# Mutations in an antibody Fv against UDP-2-acetamido-2,6-dideoxy-beta-L-talose 4-dehydrogenase

The target is a bacterial UDP-2-acetamido-2,6-dideoxy-beta-L-talose 4-dehydrogenase.

Target sequence: MYSTYLSYLPSTDFSYPLLMNVDDRGSFTEFIKTPDRGQVSVNISKPGITKGNHWHHTKNEKFLVVSGKGVIRFRHVNDDEIIEYYVSGDKLEVVDIPVGYTHNIENLGDTDMVTIMWVNEMFDPNQPDTYFLEV

Starting Fv, numbered sequentially along each chain: VH: QVQLKESGPGLVAPSQSLSITCTVSGFSLTNYKVNWVRQPPEKGLEWLGMIYSEGGTRYNSALKSRLSITKDNSKSQVFLKMNSLQTDDTARYYCAMGEGREPFAYWGQGTLVTVSA VL: NIMMTQSPSSLAVSAGEKVTMSCKSSQSLQTNNEWAIPLAWYQQKPGQSPKLLIYWASNRASGVPDRFTGSGSGTDFTLTINSVQTEDLAVYYCHQFRRLSTFGGGTKLEIK

Here is the predicted structure of the unmutated complex.
């Protein structure tokens, strides 16, 4: 139904801005939110920035670095083994982060790193399933 | 431009504790990690540990029981504490950092700590 | 813990000669990506702090002359100085940063 709706709009209405959560580390912006197929967000990290160090009980995630170079690190909360995936926009690669893994992502380049992030559940501010733990 | 400067006590007696301060300018400690490295006289480099931007720490496993790294983001300072000093802890102590792509691109001048009775 | 072994411990050469020094790790530093080999080289001149020369095994840091070349993969890494200059008198250290951080013991370069 989306394609039919868009065809009825005037040409000046074909775009809309997003609410960007901007700080001195970069930004995080929700892009697509669905009740039953998850949430897609755009993360921008400045050079040298690490974000994350958290885990979830019921959420699993997909990270896709589309520009820049970086590393995604994770370990199970009950384990000491660190898993690392080095990623770049030159070779698109989805990294799956299972439930129960603390994880972070670090920009190892000299330009902004752009990561597409999917999570299977929308964020619920009344029941946040996000727990800090260093990888 | 990033600058790091270490300051420490110079001379410390055995069995006492060492405290060294790294003052950082040009980068925000809320965004970047900082490492500690030491070098005994006429010897090589030894990594001691690091502190992440969020405050988490990792340590050289051989020294972990004696080390503590903390920071004060508002003062742009990182602190190294080492307990139970012995004469073989005599070294020049450095703080170092990078932007991720360059692991230790910036080094302080180092501060000499002598452990002597 | 990943151990790093450098050889030779010291060497002396004349200016203009080619120098090669070795760094070996006890475990592979290979990752899932060929550009991402977490190995660096540092130069420490007498009385100075270490200076980064090479990062990710083969990338020269800003301001480092092109006579310095890093190469290698897996467990075996090499720093090469194509035409040694008198100002290259220093100790050279390799550094792995895959698991925590570990430095090699250093290679002392002297110029006749």
């Amino acid at each position: 139904m989306y394609s039919t709706y868009l065809s009825y709009l005037p040409s000046t209405d074909f775009s809309y801005p997003l609410l960007m959560n901007v700080d001195d580390r970069g930004s995080f912006t929700e892009f697509i939110k669905t009740p039953d197929r998850g949430q897609v967000s755009v993360n921008i990290s400045k050079p040298g920035i690490t974000k994350g160090n958290h885990w979830h009980h019921t959420k699993n995630e997909k990270f896709l670095v589309v520009s820049g170079k970086g590393v995604i690190r994770f370990r199970h909360v009950n384990d000491d083994e660190i898993i690392e995936y080095y990623v770049s926009g030159d070779k698109l690669e989805v990294v799956d982060i299972p439930v129960g893994y603390t994880h972070n992502i670090e920009n190892l380049g000299d330009t902004d790193m752009v990561t597409i992030m999917w999570v299977n559940e929308m964020f619920d501010p009344n029941q946040p399933d996000t727990y800090f733990l260093e990888v | 431009q990033v600058q790091l400067k270490e300051s420490g006590p110079g001379l410390v007696a055995p069995s006492q504790s060492l405290s060294i301060t790294c003052t950082v300018s040009g980068f925000s400690l809320t965004n970047y990690k900082v490492n500690w490295v030491r070098q005994p006289p006429e010897k090589g480099l030894e990594w001691l540990g690091m502190i992440y931007s969020e405050g988490g720490t990792r340590y050289n496993s051989a020294l972990k029981s004696r080390l503590s790294i903390t920071k004060d983001n508002s003062k742009s300072q990182v602190f190294l504490k080492m307990n139970s000093l012995q004469t073989d802890d005599t070294a020049r102590y450095y703080c170092a950092m990078g932007e991720g792509r360059e692991p230790f691109a910036y080094w302080g001048q180092g501060t000499l700590v002598t452990v002597s009775a | 813990n990943i151990m790093m072994t450098q050889s030779p411990s010291s060497l002396a050469v004349s200016a203009g000669e080619k120098v090669t020094m070795s760094c070996k790790s006890s475990q592979s530093l290979q990752t899932n990506n060929e550009w991402a080999i977490p190995l660096a080289w540092y130069q420490q001149k007498p009385g100075q702090s270490p200076k980064l020369l090479i990062y990710w095994a083969s990338n020269r840091a800003s301001g480092v002359p092109d006579r310095f070349t890093g190469s290698g993969s897996g467990t075996d890494f090499t720093l090469t100085i194509n035409s040694v200059q008198t100002e290259d008198l220093a100790v050279y250290y390799c550094h792995q940063f895959r698991r925590l951080s570990t430095f090699g013991g250093g290679t002392k370069l002297e110029i006749k």

All structures and binding effects described here are computed predictions, not measurements.

## Heavy T to S at position 30 and Y to L at position 52

In the starting design, heavy T30 grazes target D24, and heavy Y52 has no lasting target contact. With serine and leucine in their places, the variant ranks far higher and becomes the baseline.

Heavy S30 makes no stable contact, while L52 brushes target E134. Nearby, heavy N31, Y32 and E54 gain packing against target R25, I49 and E134, respectively. The smaller side chains may let both loops settle closer, but neither mutation can be credited alone.

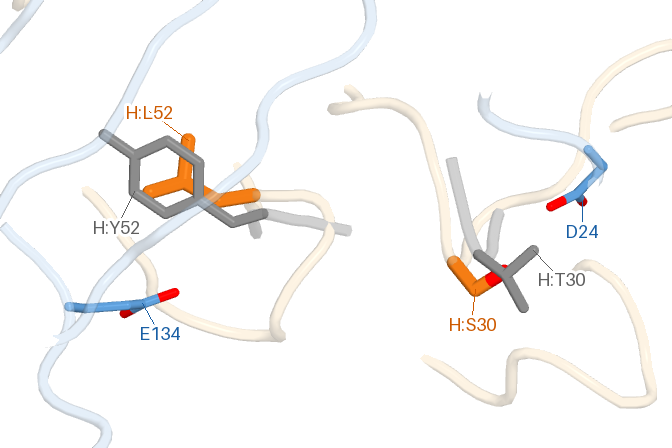
Heavy T to S at position 30 and Y to L at position 52, with old side chains in gray, new ones in orange, and target D24 and E134 in blue. The close-ups each come from a single predicted structure, whose polar contacts are dashed; some don't hold up in repeat predictions, and the text doesn't count them.

## Heavy G to F at position 56 and light N to I at position 33

The backbone of heavy G56 hydrogen-bonds to target E134. Light N33 rests against target Y86 and hydrogen-bonds to its backbone. Predicted affinity is far lower after both mutations, and the baseline stays.

The variant cannot be placed reliably on the target, so its contacts are unknown. Isoleucine lacks asparagine's hydrogen-bonding amide, and phenylalanine may not fit where glycine does. Either could be responsible.

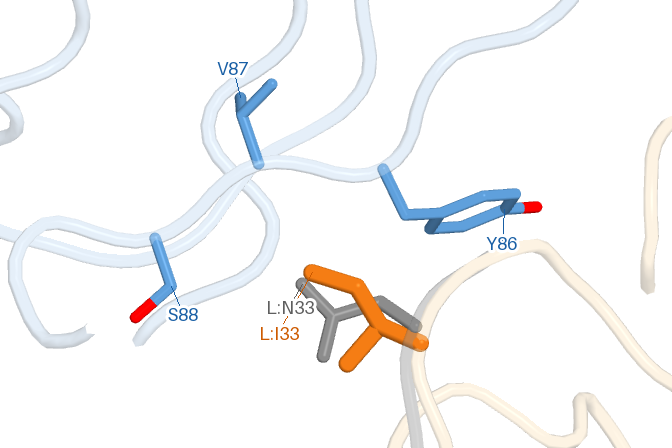
Light N to I at position 33, near target Y86, V87 and S88.

## Heavy Y to P at position 32

Heavy Y32 lies against target G48 and I49 and hydrogen-bonds to the backbone of P47. Proline here is predicted to be harmful and is not kept.

Heavy P32 has no persistent contact, and heavy N31 loses its hold on target D24 and R25. Heavy S53 and E54 gain contacts around target I49 and T50, but these apparently cannot make up for the missing ring and the disturbed neighbor.

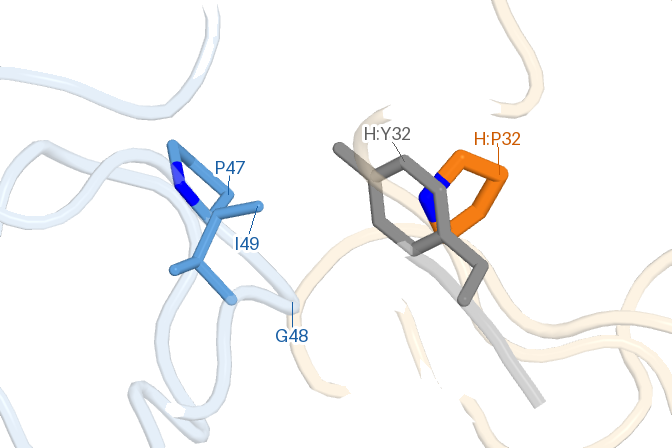
Heavy Y to P at position 32, beside target P47, G48 and I49.

## Heavy R to S at position 101

Heavy R101 forms a salt bridge with target D110, leans on G109 and D110, and makes backbone-to-backbone hydrogen bonds with L108 and G109. The serine variant is predicted to bind better and becomes the baseline.

Heavy S101 still touches target G109 and hydrogen-bonds to D110 through both backbone and side chain, although heavy E54 loses its packing against target E134. A short polar residue may hold this target loop at less cost than a long, flexible arginine.

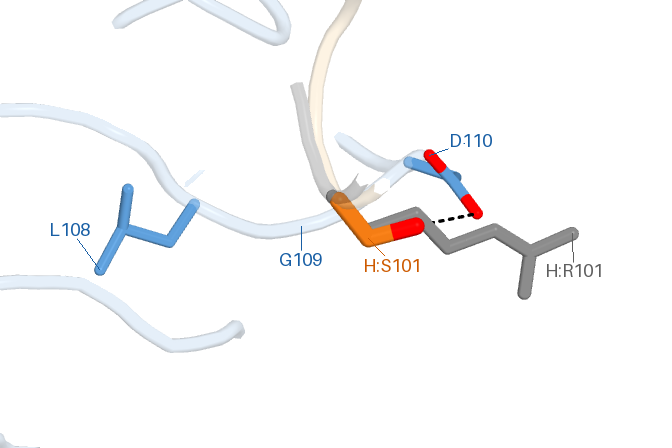
Heavy R to S at position 101, with target L108, G109 and D110.

## Heavy E to V at position 54 and E to L at position 99

Heavy E54 hydrogen-bonds to target N53, and heavy E99 only skims target D110. The predicted effect of replacing both is positive, and the pair joins the baseline.

Heavy V54 nestles against target F132 and E134, and the backbone of heavy L99 hydrogen-bonds to that of target G48. The bond from heavy G56 to target E134 is lost. Added nonpolar contact may help, as may removing negative charges near the target's acidic D110 and E134, but the two mutations' contributions cannot be separated.

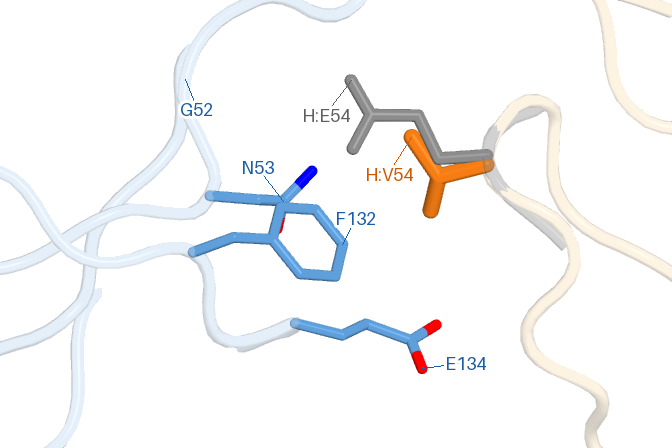
Heavy E to V at position 54, among target G52, N53, F132 and E134.

## Heavy S to R at position 101

Heavy S101 touches target G109 and hydrogen-bonds to D110. Restoring arginine lowers predicted affinity, so serine stays.

Heavy R101 regains its salt bridge to target D110 and its backbone bonds to L108 and G109. Serine is thus preferred in two backgrounds, perhaps because the salt bridge does not repay the cost of immobilizing arginine and stripping water from both charges.

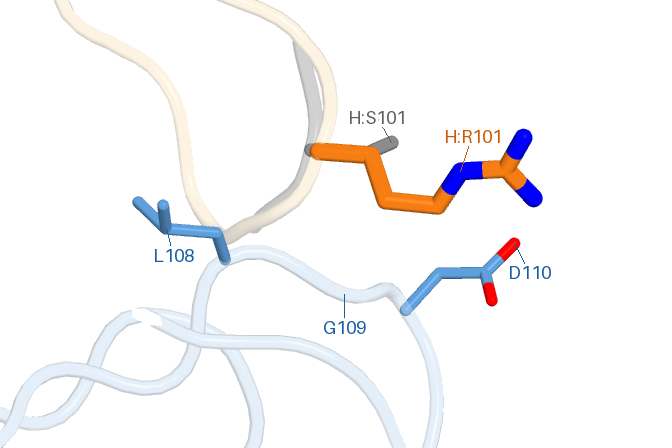
Heavy S to R at position 101, with target L108, G109 and D110.

## Heavy Y to Q at position 32

Glutamine replaces the tyrosine that spans target P47, G48 and I49. This variant ranks lower than the baseline and is dropped.

Heavy Q32 meets those residues only faintly, and the backbone bond between heavy L99 and target G48 disappears. Glutamine can donate hydrogen bonds, but probably cannot supply the broad, rigid surface of a ring.

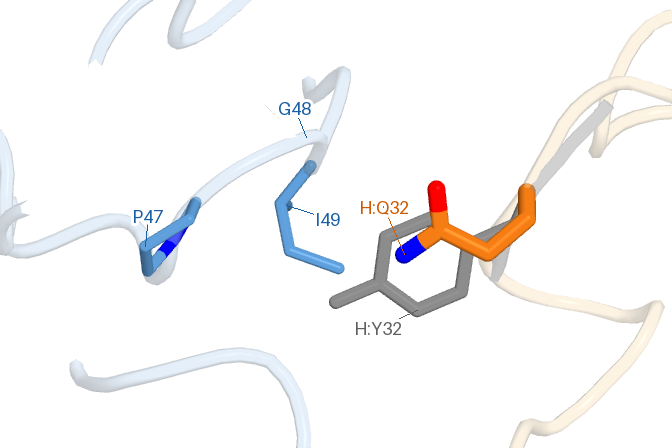
Heavy Y to Q at position 32, beside target P47, G48 and I49.

## Heavy R to W at position 58 and G to S at position 100

Heavy R58 forms a salt bridge with target E134 and hydrogen-bonds to the backbone of V135. Heavy G100 lightly contacts target P47, G48 and L108 through D110. Together the mutations have a negative predicted effect, and neither is retained.

Heavy W58 trades both polar interactions for contact with target I82. Heavy S100 touches and hydrogen-bonds to target D110, while heavy S101 loses its backbone bond to that residue. Heavy G56 regains its bond to target E134. The lost salt bridge is a plausible cause, though competition between the serines may also matter.

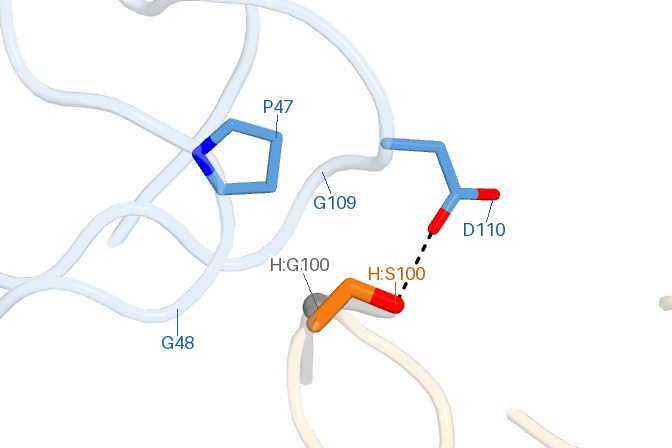
Heavy G to S at position 100, near target P47, G48, G109 and D110.

## Heavy S to N at position 101 and light W to I at position 56

Heavy S101 engages target G109 and D110, while light W56 lies against target Y86 and L108. The double variant is predicted to bind far worse, leaving the baseline unchanged.

Heavy N101 shifts to target L108, giving up the bonds to D110, and light I56 makes no sustained contact. Heavy L99 loses its bond to target G48, while light W35 gains contact with target S88. The drop may reflect weakening two neighboring anchors at once, with the share of each unknown.

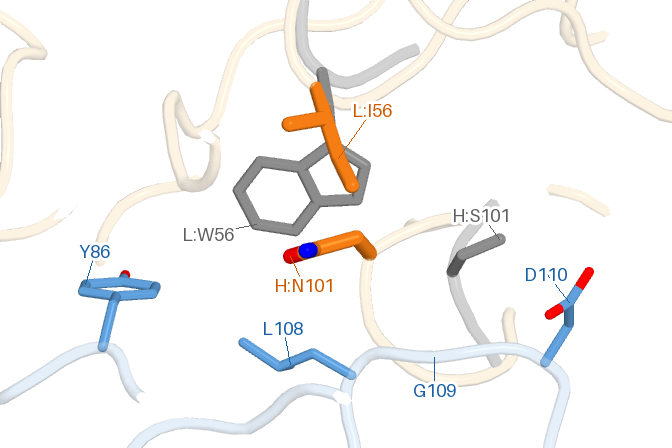
Heavy S to N at position 101 and light W to I at position 56, with target Y86, L108, G109 and D110.

## Light N to Y at position 33

Light N33 both touches target Y86 and hydrogen-bonds to its backbone. With tyrosine here, predicted affinity is lower, and asparagine remains.

Light Y33 reaches target Y86, S88 and K91 but lacks the hydrogen bond. Wider contact seems a poor exchange for a short amide that satisfies the backbone of a target strand.

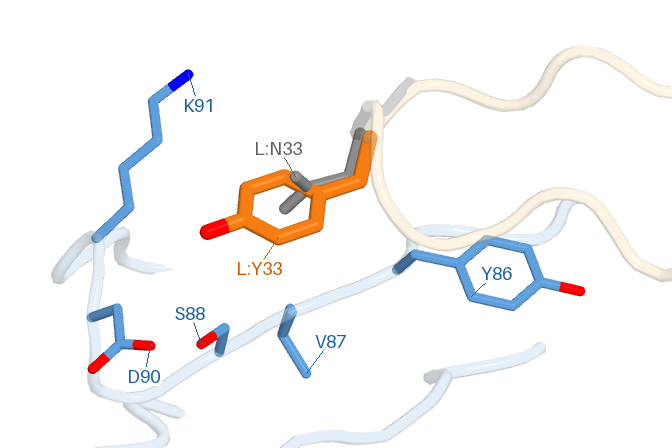
Light N to Y at position 33, near target Y86, S88 and K91.

## Heavy Y to N at position 32

Asparagine takes the place of heavy Y32, which bonds to the target P47 backbone and covers G48 and I49. The mutation is predicted to be harmful and is discarded.

Heavy N32 keeps no regular contact with the target, and heavy L99 again loses its bond to target G48. Along with proline and glutamine, this suggests that the site depends on tyrosine's reach and ring.

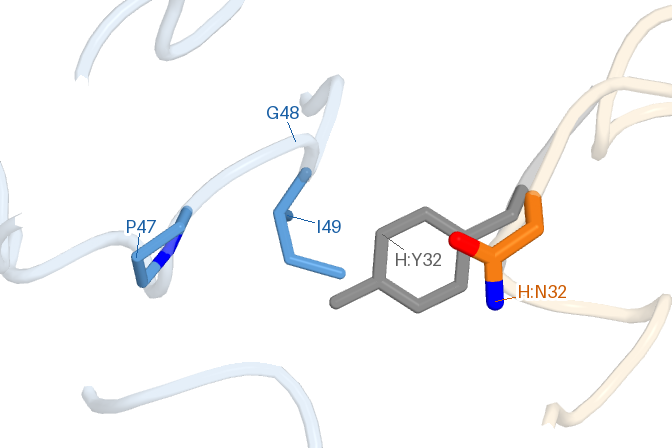
Heavy Y to N at position 32, beside target P47, G48 and I49.

## Heavy L to I at position 99

Heavy L99 shares a backbone hydrogen bond with target G48. Isoleucine is predicted to be harmless, ranking about the same, and the baseline keeps leucine.

Heavy I99 instead rests against target P47, and heavy S101 gains a backbone bond to target L108. These changes may offset each other, so the bond to target G48 does not appear essential.

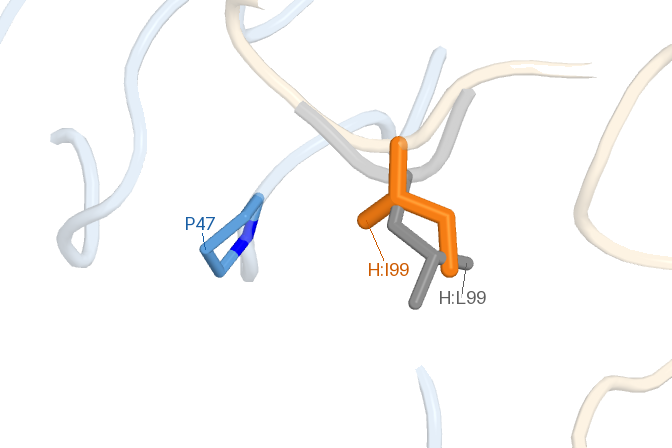
Heavy L to I at position 99, next to target P47.

## Light N to P at position 33

Proline replaces the asparagine that contacts target Y86 and bonds to its backbone. The variant ranks far lower and is not adopted.

No dependable model of this complex emerges, so contacts cannot explain the result. Proline removes the side-chain amide and restricts the backbone, which could distort the light-chain loop around target Y86.

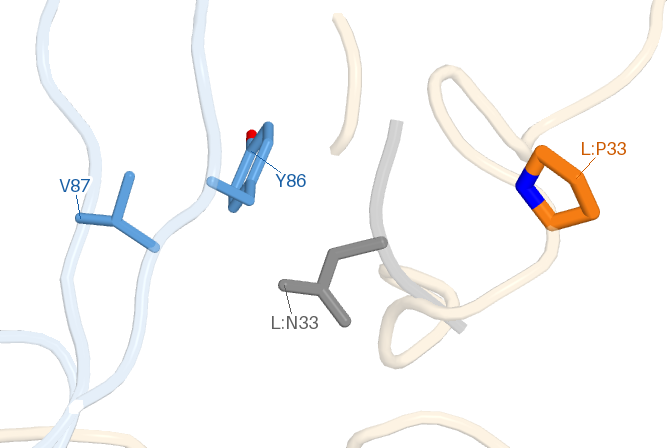
Light N to P at position 33, overlaid on the baseline's pose near target Y86 and V87.

## Heavy N to L at position 31

Heavy N31 hydrogen-bonds to target D24 and touches R25 and I49. Predicted affinity is essentially unchanged with leucine, and the baseline stands.

Heavy L31 lies against all three residues without the hydrogen bond, and light W35 picks up contact with target S88. Packing probably compensates for the lost polar interaction.

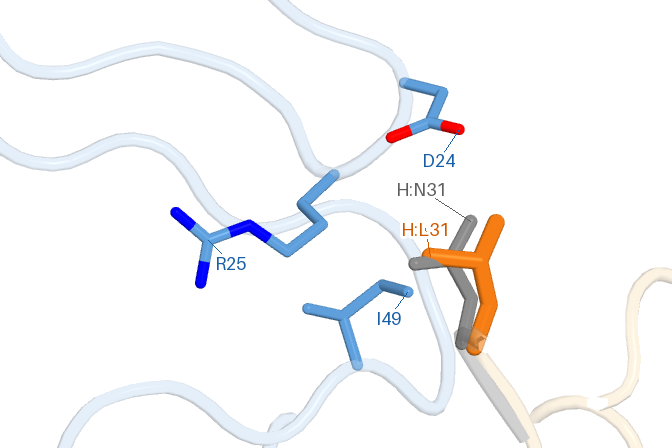
Heavy N to L at position 31, with target D24, R25 and I49.

## The resulting design and what the target favors

The best design ranks far higher than the start. Its mutations are all in the heavy chain: T to S at position 30, Y to L at position 52, E to V at position 54, E to L at position 99 and R to S at position 101.

Final Fv: VH: QVQLKESGPGLVAPSQSLSITCTVSGFSLSNYKVNWVRQPPEKGLEWLGMILSVGGTRYNSALKSRLSITKDNSKSQVFLKMNSLQTDDTARYYCAMGLGSEPFAYWGQGTLVTVSA VL: NIMMTQSPSSLAVSAGEKVTMSCKSSQSLQTNNEWAIPLAWYQQKPGQSPKLLIYWASNRASGVPDRFTGSGSGTDFTLTINSVQTEDLAVYYCHQFRRLSTFGGGTKLEIK

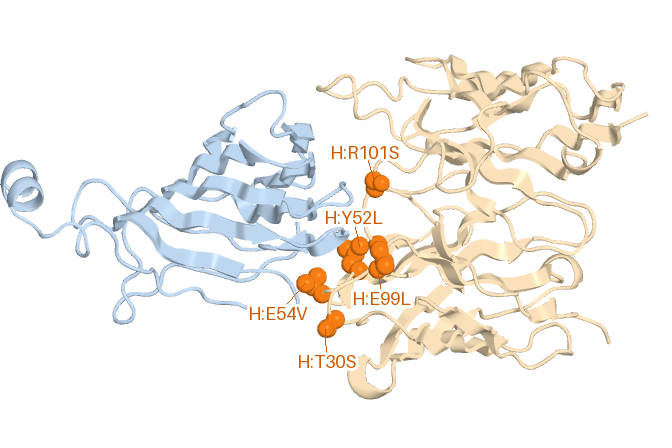
The final complex, with the target in pale blue, the binder in pale orange and the mutated side chains as orange spheres.

The predictions favor a light chain that surrounds target Y86 with T31, N32, N33, W35, A36 and W56, with both asparagines bonding to the target backbone. On the heavy chain, they favor tyrosine at position 32 against target P47 through I49, and a small, polar serine at position 101 beside target D110.

Aliphatic side chains appear to suit heavy positions 52 and 54, near target E134, and heavy position 99, near target P47 and G48, although each enters the design in a paired mutation. Modelled salt bridges join heavy K33, heavy R58 and light R98 to target E106, E134 and E84, respectively. Heavy position 31 accepts asparagine or leucine, and heavy position 99 accepts leucine or isoleucine.

The predictions disfavor proline or an amide at heavy position 32, arginine at heavy position 101, and tyrosine or especially proline at light position 33. Heavy G56, R58 and G100 and light W56 are also safer left alone, though the evidence for them comes only from double variants.